# Comparing minibinder variants against a PTS EIIB protein

The target is PTS EIIB type-3 domain-containing protein.

Target sequence: MAKMDIVLCCAGGFSTTMLMDRIKQTIHESKALNDDDFTLKAIAADFLDQEVDHMDALIMGPQVAHKLESIKPLIEPRHIPYVIVDQDTYGKMDGATVLKQLLIAKRKADMAREAAGE

Starting binder sequence: GPYHFFRDGVAVARKMGMPEEEFVEKLKKFLRDHPGITEEMMLEDFRDMAEDPEERADLEYLAEALERHGRDDPRLRRMLRAAREALREN

Predicted complex (target, then binder):
Amino acid sequence: MAKMDIVLCCAGGFSTTMLMDRIKQTIHESKALNDDDFTLKAIAADFLDQEVDHMDALIMGPQVAHKLESIKPLIEPRHIPYVIVDQDTYGKMDGATVLKQLLIAKRKADMAREAAGE
Amino acid sequence: GPYHFFRDGVAVARKMGMPEEEFVEKLKKFLRDHPGITEEMMLEDFRDMAEDPEERADLEYLAEALERHGRDDPRLRRMLRAAREALREN
């Protein structure tokens, strides 16, 4: 699997670290995934335009979901897969659900990129 | 706007019943990874928590966990001091 650089945009702070740790744990425990194929980095949504050329996927926490329309022009032309984490998933720190949703989004984005001849 | 370094994470840890030792270890790691968070920044965040009854309970949970498990780390002791100060002010 090619290396996948994942960016998390949440409220920032301790809760973002907790979600990131849960996703890392899900990858580590998976028989199908390798730790070395992933990086995870948290940034504030305001700095996303500086990162879009250096990332492969985006996770957005519910606290920044209202910024989606301003973010779409940055990520959709680049076919960057993204997940908006719902409140229930976030409140449980359900890293497995987030990762599953992101990998599904990645498959869809890869198919869209292939269809566009990229 | 005000910093929200701890509010959501403390609330989640309390709601899900995270073991206190695990919670404190995650706090210790977070502070290690964010050396720029000062005691004054912690206090500002905690003052906001102390003003709301539900968030005050989260702050009390944090302080109790730090009292039991955070005494061996200087930054966790400073966090506990900030939490106690915010609780006394309200």

Every structure and effect on binding described here is a computed estimate, presumably a reasonable one, and none has been measured.

## Helix 1 and the outskirts of the interface

Can D to H at binder position 8 be expected to help engage the target? No, it makes little predicted difference. The aspartate hydrogen bonds to target Q63, whereas histidine only grazes target A11, S15 and Q63, so that bond seems dispensable here. The starting design remains the baseline, the best design so far, on which each new variant is built.

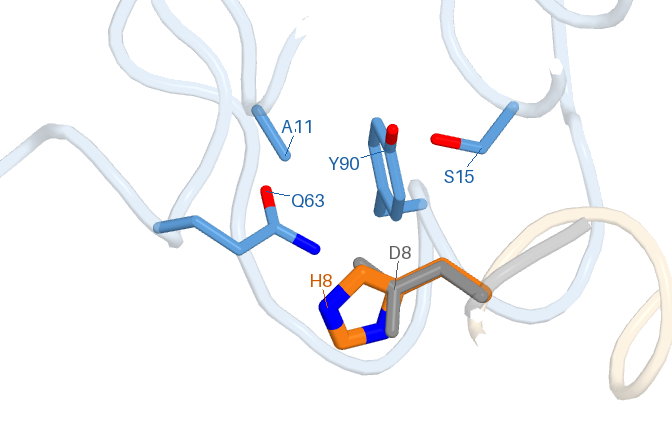
D to H at position 8 is shown with the old side chain gray, the new one orange, and target A11, S15, Q63 and Y90 blue. Here and below, any dashes link polar atoms that lie close in one sampled model; only those that persist from model to model count as bonds in the text.

Does R to K at position 68 loosen the binder's hold? No, the predicted hold is much the same. This helix 4 position keeps its positive charge, and neither side chain has a lasting contact with the target. The baseline stays.

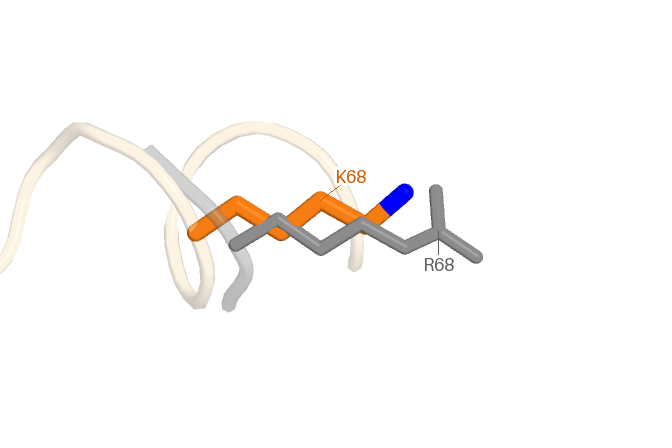
R to K at position 68 has no target residue near enough to draw.

Is binding worse or better with H to E at position 34? Neither, as modelled. The histidine, in a loop, brushes target T17, and glutamate gives up that marginal contact at no apparent cost. The baseline keeps H34.

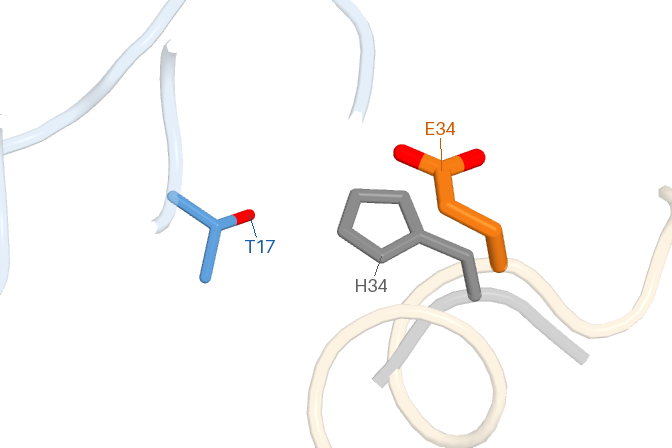
H to E at position 34 is shown beside target T17.

## Around target F14 and its helix

Would F to D at position 23 make the binder worse or better? Worse, the prediction says. In helix 2, binder F23 rests against target F14, while the aspartate variant cannot be placed reliably on the target. A likely reason is that a short, charged side chain is a poor partner for a nonpolar ring. F23 stays.

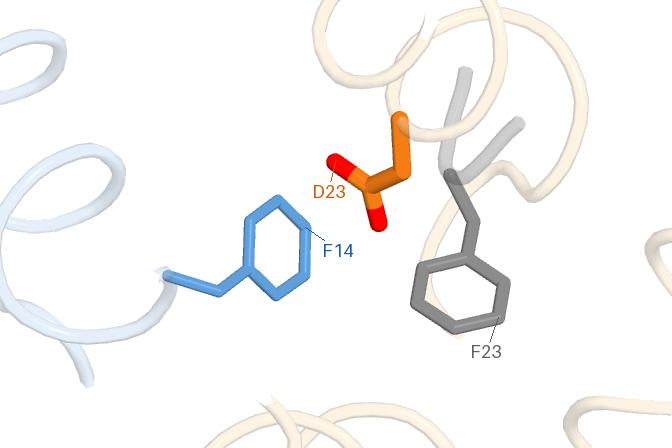
F to D at position 23 appears with target F14, the variant laid onto the earlier design's pose.

Can M to E at position 16 be regarded as beneficial? No, predicted binding hardly moves. This helix 1 methionine skims target R22 and K92, whereas glutamate forms a salt bridge with R22. Binder F5 gains packing against target G13 and a backbone hydrogen bond with target S15, and binder F6 meets target F14, but binder D8 loses its bond to target Q63. The gains and the loss may offset each other, and the baseline stands.

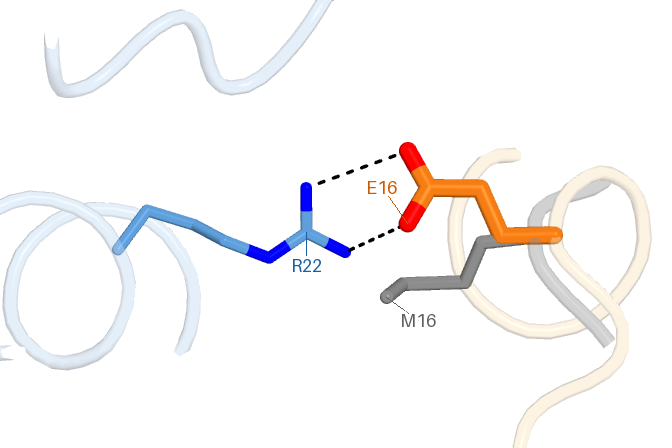
M to E at position 16 appears with target R22, the old binder laid onto the new pose.

Do G to S at position 9 and K to R at position 29 together reduce the hold? Yes, the predicted hold weakens, and neither is kept. In the baseline, G9 of helix 1 lightly touches target F14, S15 and M18, and K29 of helix 2 just reaches target D21. The variant has no dependable bound arrangement. Serine may crowd a space that suits glycine, but its effect cannot be separated from the arginine's.

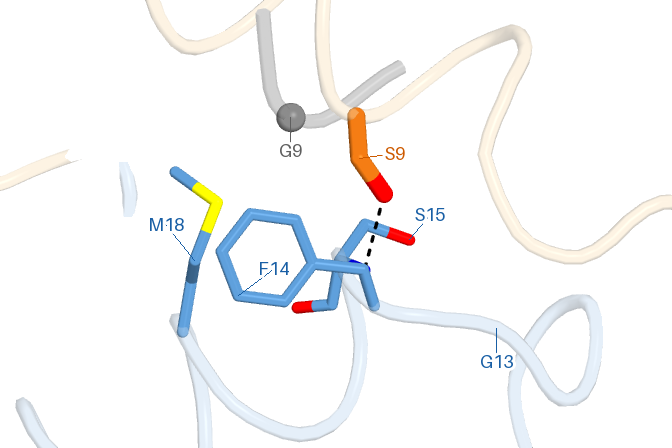
G to S at position 9 is shown with target G13, F14, S15 and M18.

Is binding worse or better with F to Y at position 5 and E to R at position 25? It is predicted to be better, and this variant becomes the baseline. Either ring at loop position 5 leaves the backbone hydrogen bond to target F14 intact, and neither residue at position 25, in helix 2, steadily contacts the target. The contacts do not explain the gain.

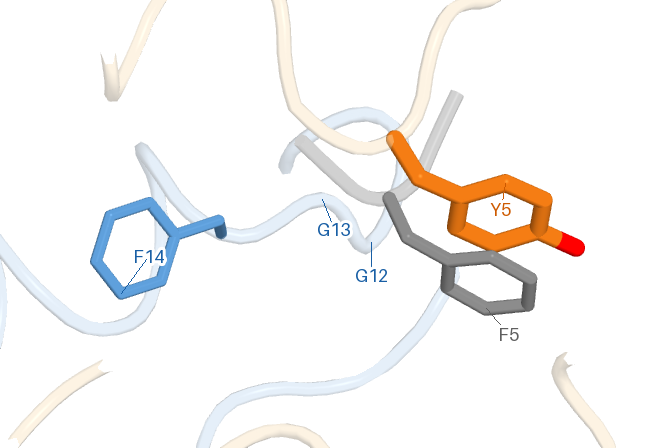
F to Y at position 5 is shown with target G12, G13 and F14.

## Where helix 2 faces target D21

Would K to R at position 26 make the binder worse or better? Neither, by prediction, so the baseline holds. Both side chains lie against target F14 and form a salt bridge with target D21. Arginine also brings its charge near the similarly positive target R22, while binder F30 picks up packing against target T17.

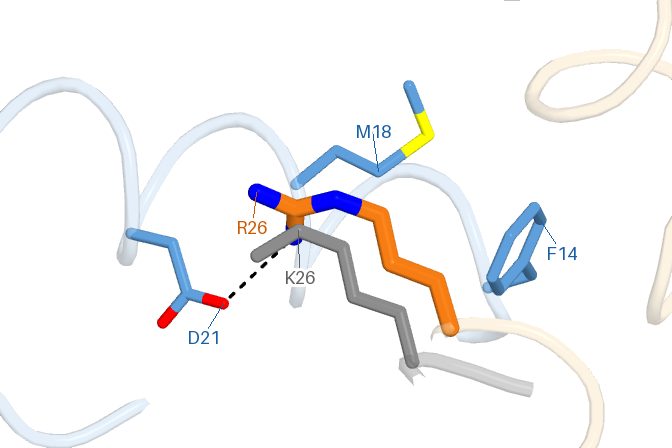
K to R at position 26 is shown with target F14, M18 and D21.

Can K to L at position 26 be considered helpful? Yes, predicted binding improves greatly, and leucine enters the baseline. It gives up lysine's salt bridge, keeps the contact with target F14 and packs against target M18 and D21. Elsewhere, binder M16 settles against target M93, and binder E22 pairs with target R22, though it also nears the negative target D21. Since arginine preserves the bridge without benefit, this site seems to reward nonpolar packing more than charge pairing.

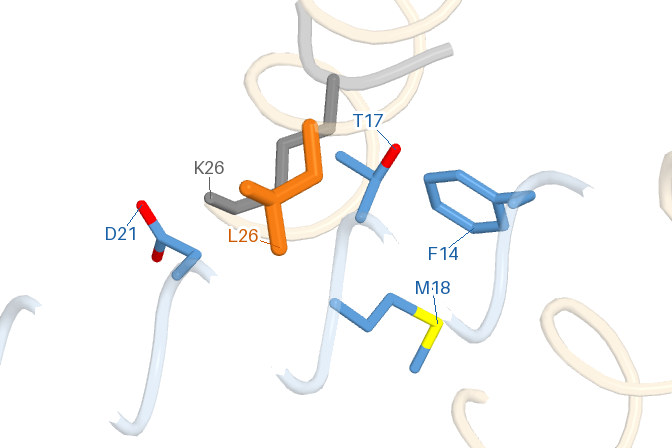
K to L at position 26 is shown with target F14, T17, M18 and D21.

## Helix 1 and its neighbors

Do D to E at position 8 and M to I at position 16 weaken the hold? No, the modelled hold becomes firmer, and both are carried forward. Glutamate, one carbon longer than aspartate, keeps the hydrogen bond to target Q63, adds one to target S15 and lies against both. Isoleucine covers target K92 and M93, as methionine does. The extra reach at position 8 is a plausible cause, but neither substitution is tested alone.

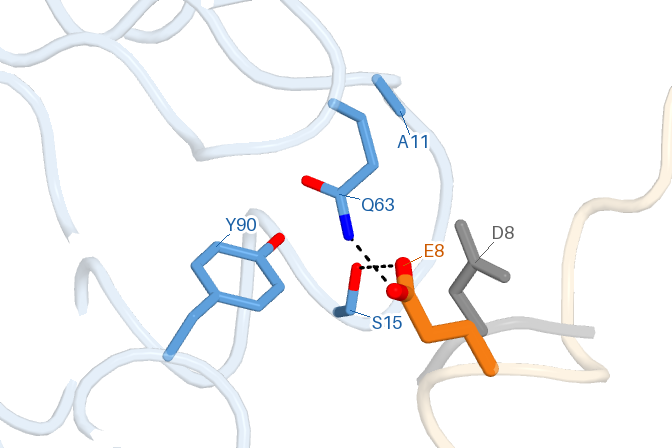
D to E at position 8 is shown with target A11, S15, Q63 and Y90.

Is binding worse or better with Y to W at position 5? Predicted binding is essentially unchanged, and Y5 stays. The hydrogen bond to target F14 runs between backbones and persists with tryptophan, which may be why a larger ring adds nothing.

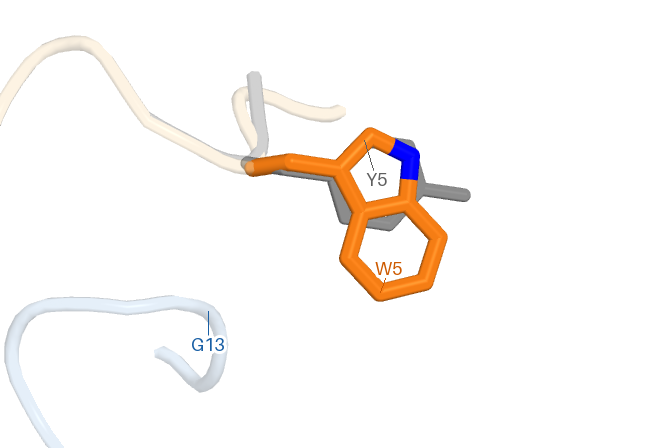
Y to W at position 5 is shown beside target G13.

Would V to I at position 12 make the binder worse or better? Better, as computed, and I12 joins the baseline. Valine in helix 1 contacts target M18 and M93. Isoleucine keeps both and also reaches target Y90 and G91, so its extra carbon probably fills this largely nonpolar patch more completely.

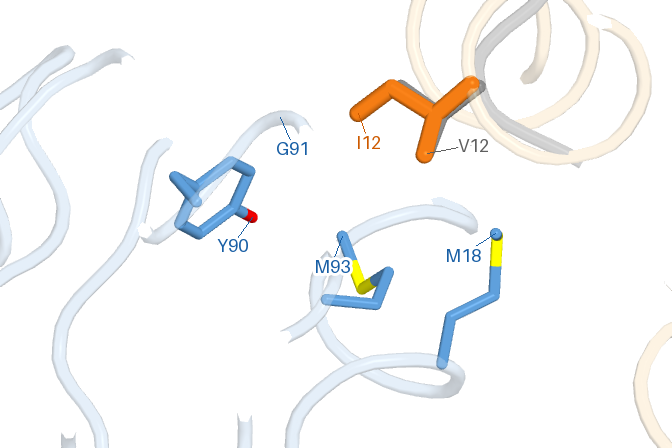
V to I at position 12 is shown with target M18, Y90, G91 and M93.

Can E to M at position 8, with L to H at position 26, be regarded as beneficial? No, predicted binding is far worse, and the baseline stays. Methionine lies against target S15 and Q63 without glutamate's hydrogen bonds. Histidine retains contact with target F14, M18 and D21 and hydrogen bonds to D21, but loses leucine's contact with target T17. Around target D21, binder R25 loses a salt bridge present in the baseline, binder E22 is no longer close, and binder K29 gains packing. Lost hydrogen bonds and a polar ring on a nonpolar patch could each contribute.

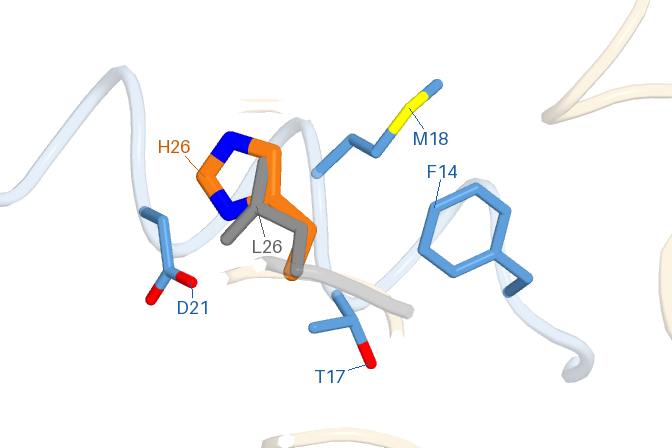
L to H at position 26 is shown with target F14, T17, M18 and D21.

## The binder's N-terminal loop and the surroundings of target F14

Does Y to Q at position 3 reduce the hold? No, the expected hold is about the same. This loop tyrosine hydrogen bonds to the backbone of target A11 and G13 and rests on target G12. Glutamine makes no lasting contact, so the contacts leave this tolerance unexplained. The baseline keeps Y3.

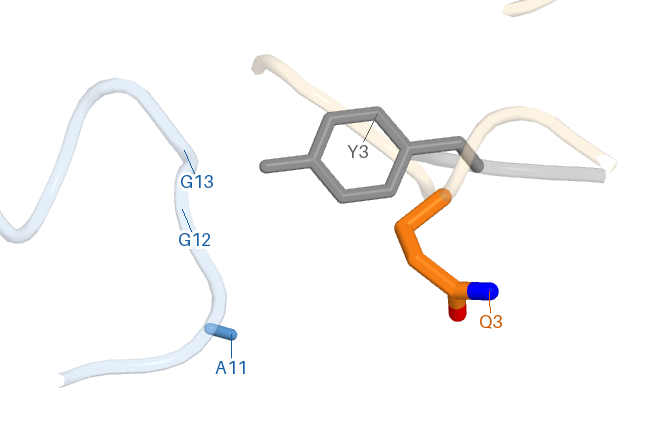
Y to Q at position 3 is shown with target A11, G12 and G13.

Is binding worse or better with Y to R at position 3 and R to A at position 25? Neither, according to the prediction, and the baseline is retained. Arginine loses the tyrosine's contacts with target A11, G12 and G13, and alanine removes the salt bridge to target D21. Both interactions appear dispensable, perhaps because water competes for these polar groups.

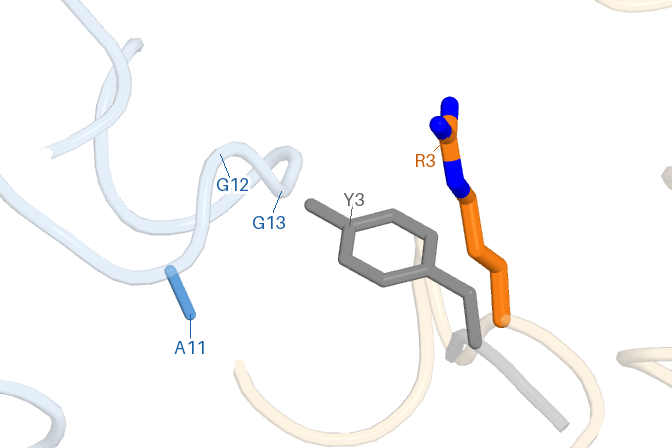
Y to R at position 3 is shown with target A11, G12 and G13.

Would F to M at position 6 and G to D at position 9 make the binder worse or better? Far worse, as modelled, and neither is kept. In the baseline, loop residue F6 leans on target F14, and G9 lies close to target F14, S15 and M18. The variant finds no reliable placement. Both variants that replace G9 fare poorly, suggesting little room there, but each carries a second substitution, and losing the F6 ring may also matter.

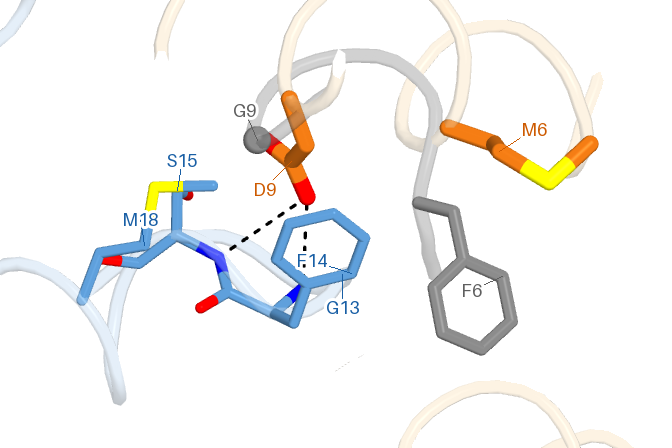
G to D at position 9 and F to M at position 6 are shown with target G13, F14, S15 and M18.

Can Y to F at position 5, with E to R at position 85, be considered helpful? No, the predicted effect is negligible, and the baseline stands. The backbone bond to target F14 survives, and position 85 in helix 5 has no steady contact either way. The tyrosine hydroxyl seems unnecessary in this setting.

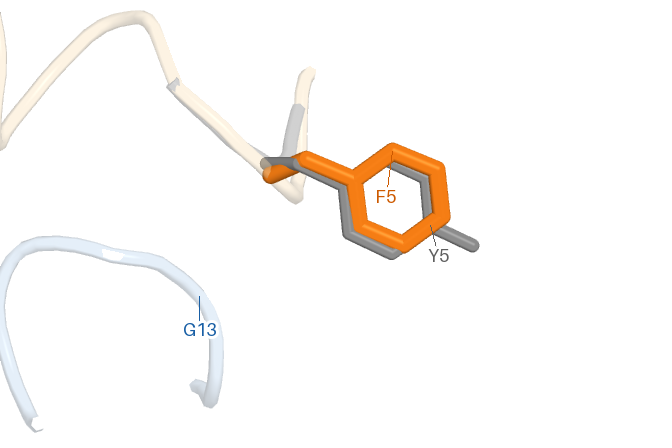
Y to F at position 5 is shown beside target G13.

Does L to F at position 27 loosen the hold? Yes, the predicted hold is reduced, so L27 stays. Either side chain reaches target F14 from helix 2, but with phenylalanine there, binder F6 loses its own contact with F14. The bulkier ring may disturb the fit of its neighbors.

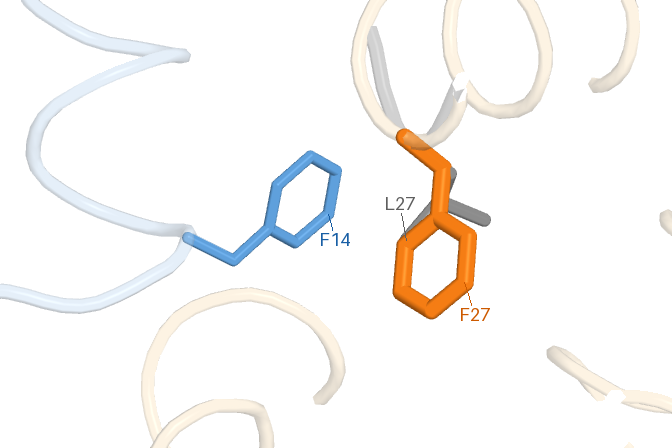
L to F at position 27 is shown beside target F14.

## The whole interface

The best design overall carries F to Y at position 5, D to E at 8, V to I at 12, M to I at 16, E to R at 25 and K to L at 26. It is predicted to bind far better than the starting design, with a confidently modelled interface.

Final binder sequence: GPYHYFREGVAIARKIGMPEEEFVRLLKKFLRDHPGITEEMMLEDFRDMAEDPEERADLEYLAEALERHGRDDPRLRRMLRAAREALREN

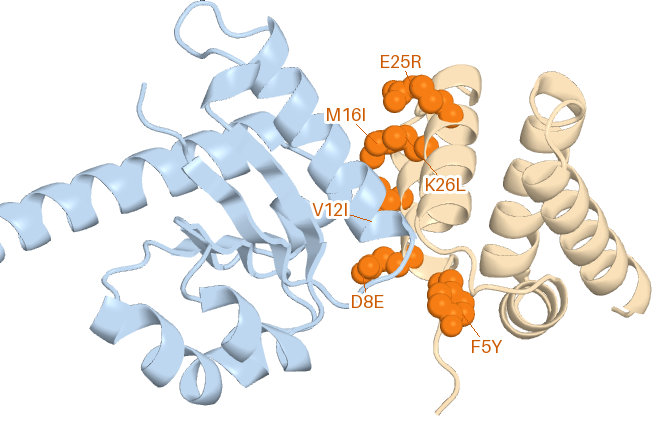
The final complex shows the target in pale blue and the binder in pale orange, with side chains that differ from the start as orange spheres.

The predictions favor a close nonpolar fit around target F14, supplied by binder F6, F23, L26, L27 and F30. Leucine at position 26 does much better than a positive charge. In helix 1, they favor isoleucine at 12 against target M18, Y90, G91 and M93. They also favor, as a pair, glutamate at 8 for hydrogen bonds to target S15 and Q63, and isoleucine at 16 against target K92 and M93.

Binder position 5 bonds through its backbone and accepts each aromatic residue tried, while positions 3, 25, 34, 68 and 85 appear tolerant. The predictions argue against aspartate at 23, a bulkier ring at 27, methionine at 8 combined with histidine at 26, and probably against replacing the glycine at 9.